Client: The target is lysozyme: MQLGPKGEALIKKWEGYSKDLGDGRVQAYPDPATGGAPWTIGWGSTGADIRKGTIWTREKAQARFTAHVGEFAAQVSKLLATTPTTQNQFDAMVSLAYNVGATNFAASTLLRKHRARDYAGAAGEFSRWNKAAGRVMAGLTKRRADEAKLYGTKS

The starting antibody Fv is: VH: EVQLVQSGAEVKKPGESLKISCKGSGYTSTRLVIGWVRQMPGKGLEWMGIIDLDNSYTRYSPSFQGQVTISADKSITTAYLQWSSLKASDTAMYYCARVFSHDGTPFFDLWGQGTLVTVSS VL: DIVMTQTPLSSPVTLGQPASISCRSSQSLVDPLGVDVLSWLQQRPGQPPRLLIYEAEARESGVPDRFSGSGAGTDFTLKISRVEAEDVGVYYCMQFYQFPVTFGGGTKVEIK

Modelled complex:
């Protein structure tokens, strides 16, 4: 399966589009913890090619996002195998995997319940992914709620 | 368990150099960002700057830019605060603190025990 | 620079009674995710600062539930529901929303 428009919009909502220059282009912005490196651009893109002063077109930001998200979509699709999965369910699971990592998603109770066709149970598992280093983070709680809502939306 | 262990108290004269340390011990699987905070006798807390031990990126408070040098040795998980020429007004307690950061909400979650620096004639 | 203003400067409290500490920032501390980037620290006499509250209202592990944080935007409050002898010290609010990182001036809590 490939990521649908709802999944793309969901990931973009929570990654943001920064630092917007007002003409469609974006400039690299600093890490909140350092006020500098490592640098981030577009919809959460990082890498050795991204540094202070880097500027991307919207087209380049979109292409980089599409490539990165496509890697996660392929991994999630492989993990699902032949399990009956709606586009909304797939998109929600790709959004989760993109944020928590494919390894963590692969080991999740959410994936196990989904593969057992316990879709209601899987929907309830999103809210458990709201911690960083053992701390509940308000931003993660909000993001998981959006993902769970998409997962449970009929398509 | 993670701890920040600072070097011992220092008694110095004006004009002398000094380098104090902050060593992270225990588990740290990823990035470590250390901030330095000054507390003058009987006063509040003042942020001096930070260093990311993974990439050596350093940021100074404008009030301390050019007054101190912040550095690190990643191989021993240690951050440093350094003066080339101490002044009596540098007499203070100096704390290091770890920055915890996730999704743009950073805060100091772990503090060292402090290093008292006394500079007097 | 974001100025952090704490009141009161000193809060003498009878054991078992509540204490309330106010912190006001010169500008909003709300990030793009709708989260306030404000922390509360406790410094007991002769000790380093200790994290109590992160994200304005989230209690750090090991912090007693008599401590609670509230507020949003520019106005924040730390409450101690029943002050104990071990709560004596200076309390600081701190913003890490924008560089430079800044602290409030501190509020001394003491037993009268």

Consultant: The structures and binding changes discussed here are all predictions, not measurements.

Client: The first round is heavy-chain p.Phe100Asn, numbering each chain sequentially. This CDR-H3 phenylalanine rests against lysozyme's Ala132, Ala133 and Met137. Is binding increased, decreased or unchanged?

Consultant: Predicted binding is greatly decreased, and no reliable bound arrangement emerges. A small polar amide probably cannot replace the ring on this nonpolar patch. The starting design stays.

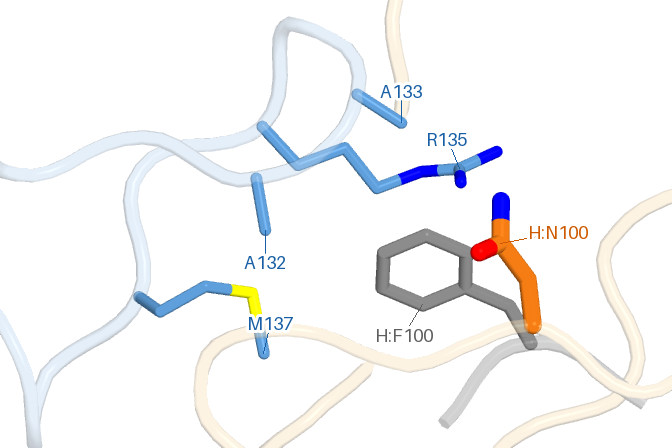
Heavy-chain p.Phe100Asn overlaid on the earlier pose, with the old side chain gray, the new one orange, and lysozyme's Ala132, Ala133, Arg135 and Met137 blue. In every panel, a dashed line is a polar contact in that particular model; the text follows the consensus of the predictions, so the two can differ.

Client: Next is heavy-chain p.Asp52Glu/p.Tyr57Arg/p.Phe107Trp. In CDR-H2, Asp52 grazes lysozyme's Thr34, Ala37 and Pro38, while Tyr57 lies along its Thr34–Ala37 loop. Phe107, in CDR-H3, meets the target's Arg135. What is the consequence for binding?

Consultant: Sharply reduced predicted binding, with no dependable pose, so the set is dropped. Losing the tyrosine's flat face against the loop could matter, but the three effects cannot be separated.

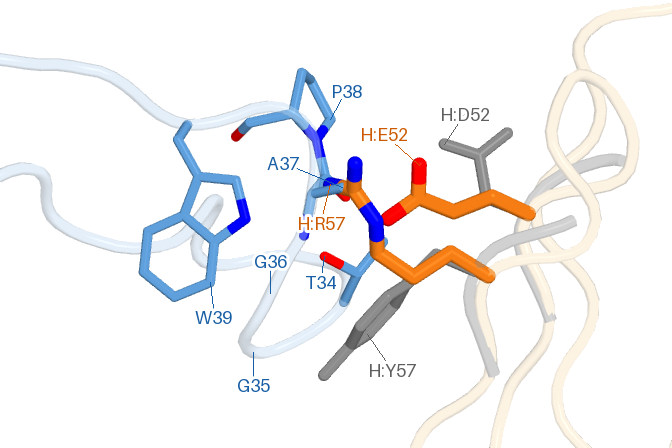
Heavy-chain p.Asp52Glu/p.Tyr57Arg overlaid on the earlier pose, beside lysozyme's Thr34 through Trp39.

Client: In CDR-L1, Leu33 leans on lysozyme's Trp14, and its backbone hydrogen-bonds to the target's Lys142. How would light-chain p.Leu33Phe change engagement?

Consultant: It is expected to weaken engagement severely and is not kept. The variant cannot be placed with confidence; perhaps the phenyl ring is too bulky beside the tryptophan.

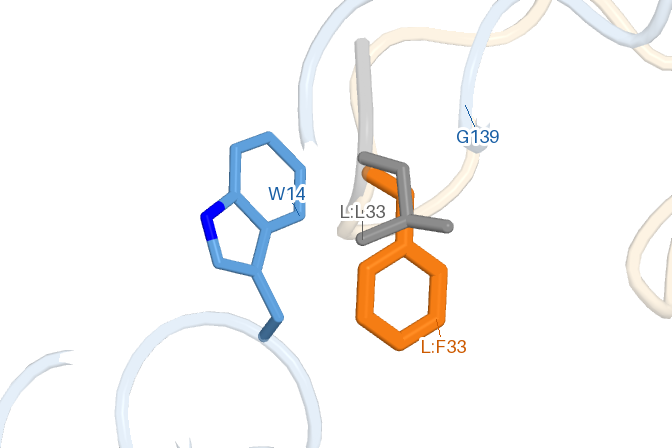
Light-chain p.Leu33Phe overlaid on the earlier pose, near lysozyme's Trp14 and Gly139.

Client: Now take heavy-chain p.Asp103Gly with light-chain p.Leu33His/p.Ala58Leu. Besides that same leucine, this replaces CDR-H3 Asp103, which brushes lysozyme's Leu140, and CDR-L2 Ala58, which has no lasting contact. Is this a stronger binder?

Consultant: Yes, it is predicted to be stronger and becomes the best design so far. Light-chain His33 keeps the leucine's contacts and adds a hydrogen bond to the backbone of lysozyme's Trp14, while light-chain Leu58 reaches the target's Val136. Heavy-chain Gly103 makes no stable contact, and nearby packing rearranges. The added bond and nonpolar contact may both help, but no substitution can be credited alone.

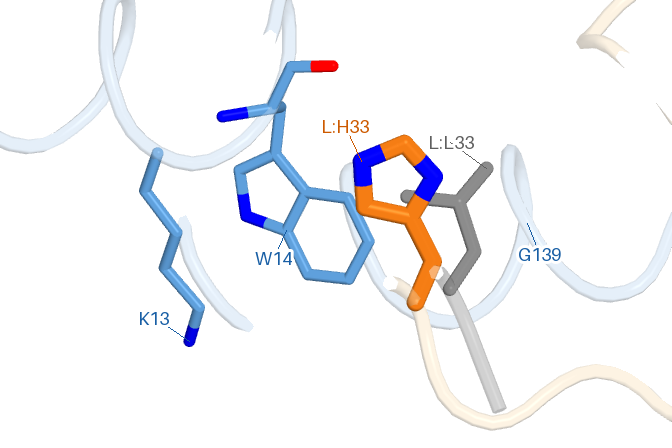
Light-chain p.Leu33His with lysozyme's Lys13, Trp14 and Gly139.

Client: On that background comes light-chain p.Glu57Asp, at a CDR-L2 position without a persistent target contact. Does binding rise, fall or hold?

Consultant: Computed binding holds about level. Aspartate also stays clear of lysozyme, so shortening the side chain while keeping its charge probably matters little. Glutamate is retained.

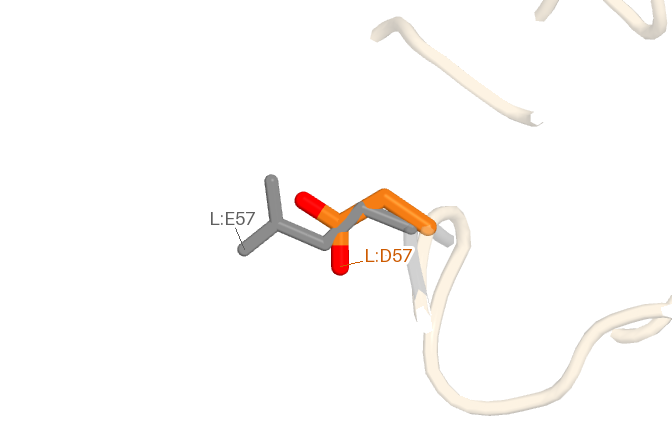
Light-chain p.Glu57Asp, with no lysozyme residue close enough to draw.

Client: Heavy-chain Asp52 now skims lysozyme's Thr34 and Ala37. How would you summarise p.Asp52Glu on its own?

Consultant: Reduced binding in the prediction, so aspartate stays. Glutamate settles against the target's Thr34, and heavy-chain Tyr57 gains a hydrogen bond to the backbone of its Gly35. These gains do not explain the loss.

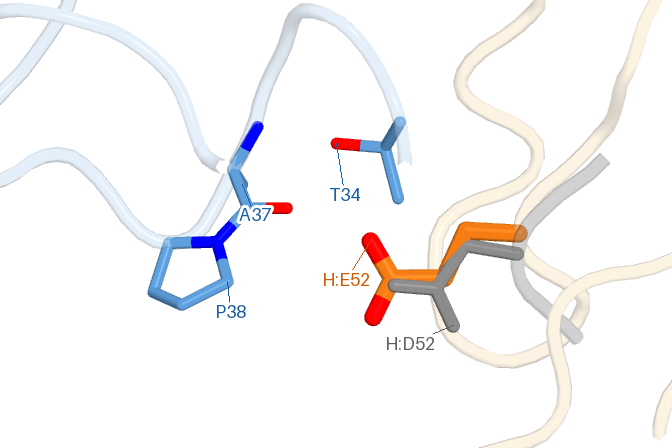
Heavy-chain p.Asp52Glu with lysozyme's Thr34, Ala37 and Pro38.

Client: The next round is heavy-chain p.Arg31Tyr/p.Val33Ser/p.Asp109Ser. In CDR-H1, Arg31 forms a salt bridge with lysozyme's Asp31, and Val33 touches its Thr34. In CDR-H3, Asp109 lies against the target's Arg135 in another salt bridge. What happens to engagement?

Consultant: Modelled engagement weakens greatly, and the set is discarded. Heavy-chain Tyr31 and Ser33 hold no steady contacts, Ser109 scarcely reaches the target's arginine, and the antibody shifts, losing some packing along lysozyme's Ala33–Gly36 stretch. Removing two salt bridges is a plausible cause, though each substitution's share is unknown.

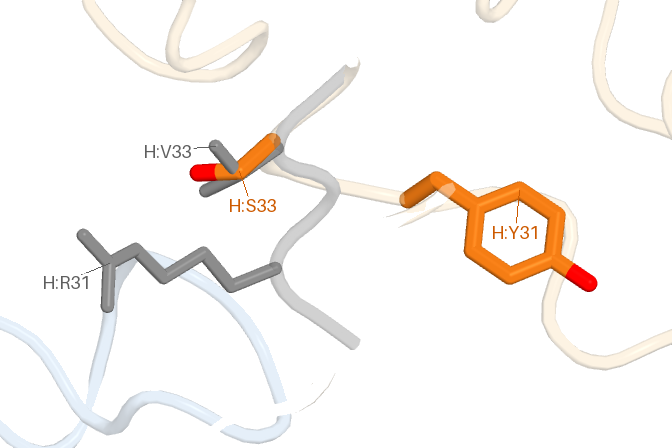
Heavy-chain p.Arg31Tyr/p.Val33Ser, with the old binder overlaid on the new pose and no lysozyme residue near enough to draw.

Client: In CDR-H3, Pro106 sits against lysozyme's Pro32 and Ala33. Does heavy-chain p.Pro106Asn make a stronger binder?

Consultant: Yes, predicted binding is stronger, making this the best design so far. Asparagine hydrogen-bonds to the backbone of the target's Pro32, which proline has no donor to do. Heavy-chain Phe100, His102 and Thr105 gain contacts with lysozyme's Ala132, Leu140 and Met137, respectively. Some contacts go, including light-chain His33's bond to the target's Trp14. The benefit may come from the new bond or from CDR-H3 resettling.

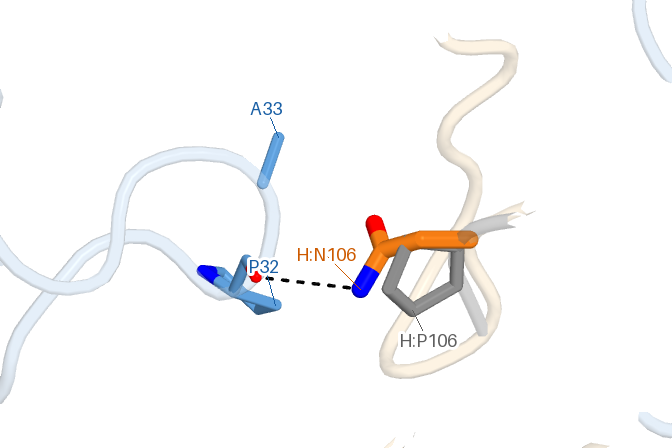
Heavy-chain p.Pro106Asn with lysozyme's Pro32 and Ala33.

Client: Nearby in CDR-H3, Gly104 only just reaches lysozyme's Pro32. How would you classify the effect of heavy-chain p.Gly104Met?

Consultant: Computed binding is increased, and the substitution is carried forward. Methionine rests on that proline and heavy-chain Asn106 picks up the target's Ala33, although light-chain His33 loses a hydrogen bond to the backbone of lysozyme's Lys13. A flexible nonpolar side chain plausibly covers surface that glycine leaves exposed.

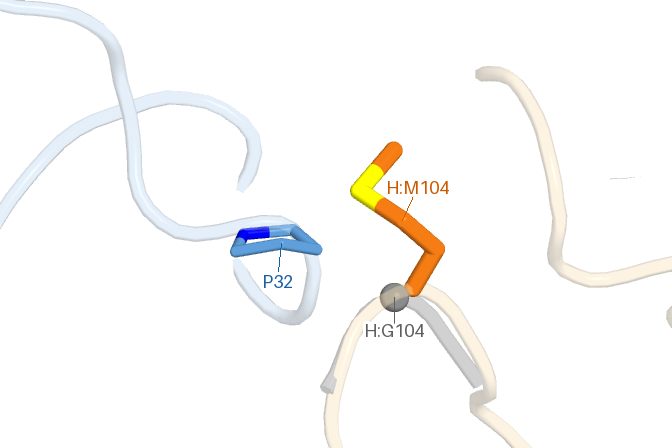
Heavy-chain p.Gly104Met with lysozyme's Pro32.

Client: In CDR-L2, Glu60 makes a salt bridge with lysozyme's Arg135. What does light-chain p.Glu60Lys mean for binding?

Consultant: Drastically reduced predicted binding, without a trustworthy pose. Reversing the charge probably turns attraction to the arginine into repulsion. Glutamate stays.

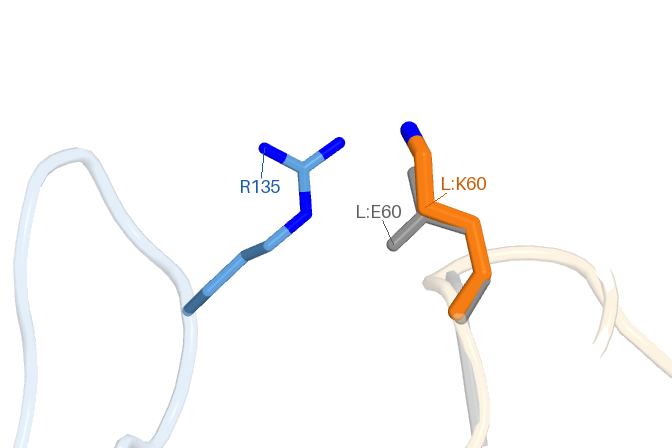
Light-chain p.Glu60Lys overlaid on the earlier pose, beside lysozyme's Arg135.

Client: Framework residue Tyr54 contacts lysozyme's Arg135 and Val136 and hydrogen-bonds to the valine's backbone. How would light-chain p.Tyr54Asn alter engagement?

Consultant: It weakens modelled engagement greatly and is set aside. Asparagine hardly meets the arginine, and light-chain Leu58 also loses its contact with the valine. The amide seems too short to supply either the ring's packing or the hydroxyl's bond.

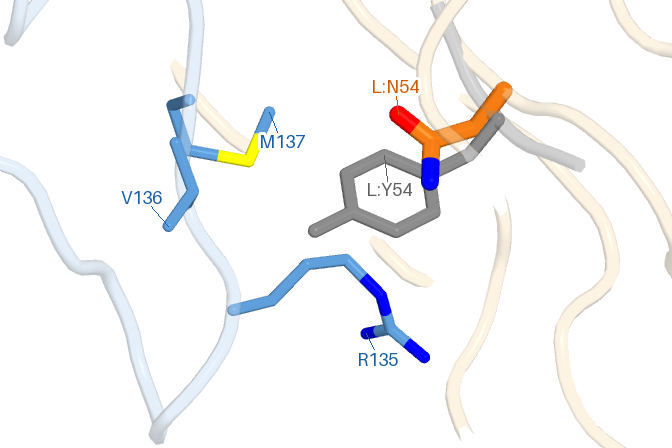
Light-chain p.Tyr54Asn with lysozyme's Arg135, Val136 and Met137.

Client: Light-chain Asp31, in CDR-L1, has no regular contact with lysozyme. Is the p.Asp31Asn variant stronger?

Consultant: No, it is predicted to bind about as well and is not adopted. Asparagine finds no partner either, suggesting that this charge matters little. Heavy-chain Met104 and light-chain Phe96 lose their contacts with lysozyme's Pro32 and Ala33, respectively, at no evident cost.

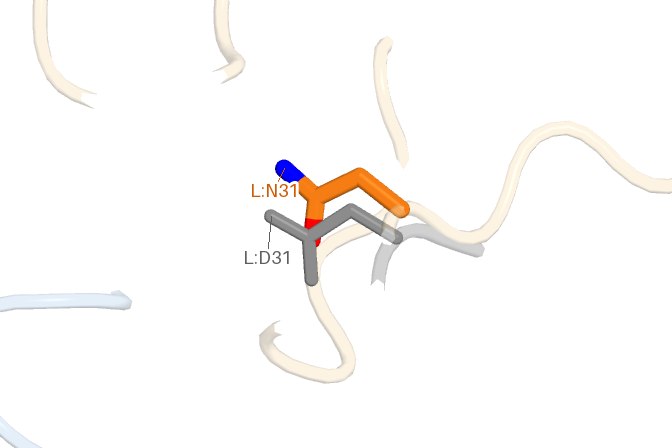
Light-chain p.Asp31Asn, with no lysozyme residue close enough to show.

Client: Heavy-chain Phe100 now touches lysozyme's Ala132, Arg135 and Met137. Does p.Phe100Leu increase binding, decrease it or leave it unchanged?

Consultant: Predicted binding is decreased, so phenylalanine remains. Leucine holds the target's Arg135 and Met137 but misses Ala132. Taken with the asparagine variant, this suggests that nonpolar character helps, while the broad ring covers the patch best.

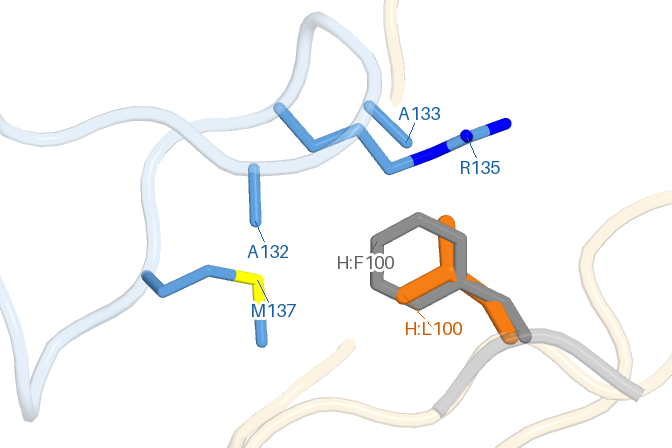
Heavy-chain p.Phe100Leu with lysozyme's Ala132, Ala133, Arg135 and Met137.

Client: In CDR-L2, Glu55 hydrogen-bonds to the backbone of lysozyme's Ala138. What is the consequence of light-chain p.Glu55Tyr?

Consultant: Computed binding is much reduced, so glutamate is kept. Tyrosine lies against the target's Met137 and Ala138, but the hydrogen bond is gone. A carboxylate probably suits an exposed backbone NH at this helical residue in a way that extra packing cannot replace.

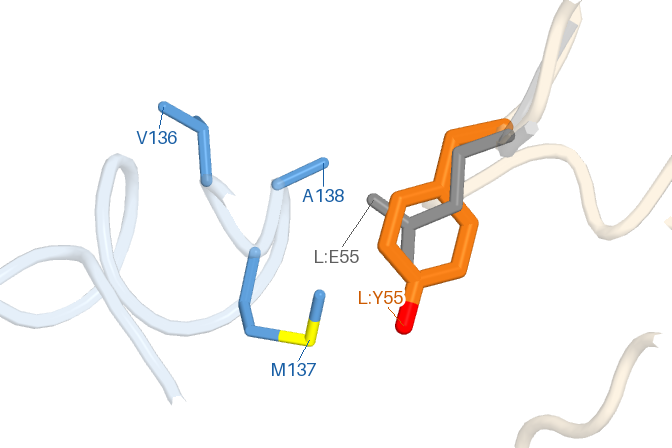
Light-chain p.Glu55Tyr with lysozyme's Val136, Met137 and Ala138.

Client: Heavy-chain Asn106 bonds to the backbone of lysozyme's Pro32 and touches its Ala33. How would the reversion p.Asn106Pro change engagement?

Consultant: It leaves predicted engagement about unchanged, and asparagine stays. Proline contacts both residues without the hydrogen bond. Heavy-chain Val33 and Val99 regain target contacts, while heavy-chain Arg59, Met104 and Thr105 lose packing. Asparagine's earlier advantage may therefore depend on the surrounding loop, which now carries methionine.

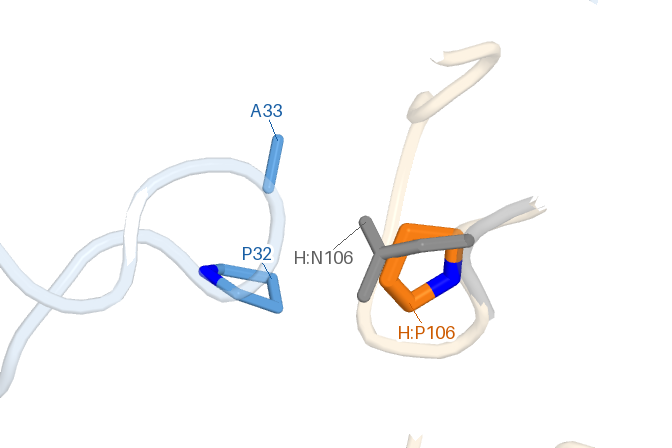
Heavy-chain p.Asn106Pro with lysozyme's Pro32 and Ala33.

Client: Which design is best overall?

Consultant: The one combining heavy-chain p.Asp103Gly/p.Gly104Met/p.Pro106Asn with light-chain p.Leu33His/p.Ala58Leu. It is predicted to bind far better than the start, with a confidently modelled interface: VH: EVQLVQSGAEVKKPGESLKISCKGSGYTSTRLVIGWVRQMPGKGLEWMGIIDLDNSYTRYSPSFQGQVTISADKSITTAYLQWSSLKASDTAMYYCARVFSHGMTNFFDLWGQGTLVTVSS VL: DIVMTQTPLSSPVTLGQPASISCRSSQSLVDPHGVDVLSWLQQRPGQPPRLLIYEAELRESGVPDRFSGSGAGTDFTLKISRVEAEDVGVYYCMQFYQFPVTFGGGTKVEIK

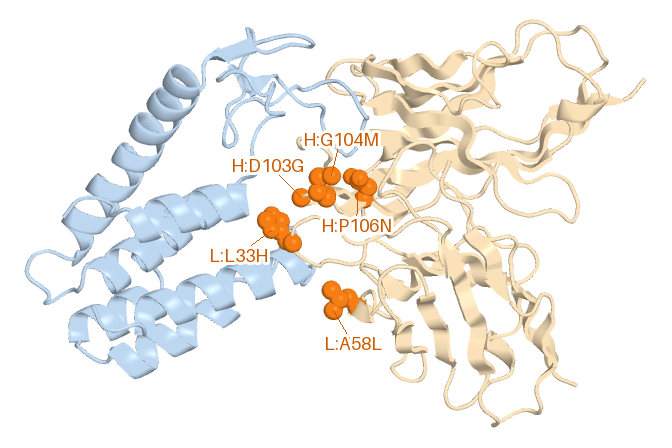
The whole final complex, with lysozyme pale blue, the antibody pale orange and side chains that differ from the start as orange spheres.

Client: What does this target want from a binder?

Consultant: The predictions favor a grip on two lysozyme loops. Around the target's Arg135, they favor acidic partners at light-chain Glu60 and, less certainly, heavy-chain Asp109, with aromatic rings at heavy-chain Phe100 and light-chain Tyr54. That tyrosine and light-chain Glu55 supply hydrogen bonds to the target's backbone.

Along lysozyme's Asp31–Ala37 loop, they favor nonpolar cover from heavy-chain Met104 and the shorter acid at heavy-chain Asp52, while heavy-chain position 106 accepts asparagine or proline once the methionine is present. Positive heavy-chain Arg31, aromatic heavy-chain Tyr57, and light-chain His33 and Leu58 also look useful, though the evidence comes from combined substitutions.

They disfavor a positive charge facing the target's Arg135, shrinking the key aromatics, phenylalanine beside its Trp14, and trading the hydrogen bond to its Ala138 for bulk.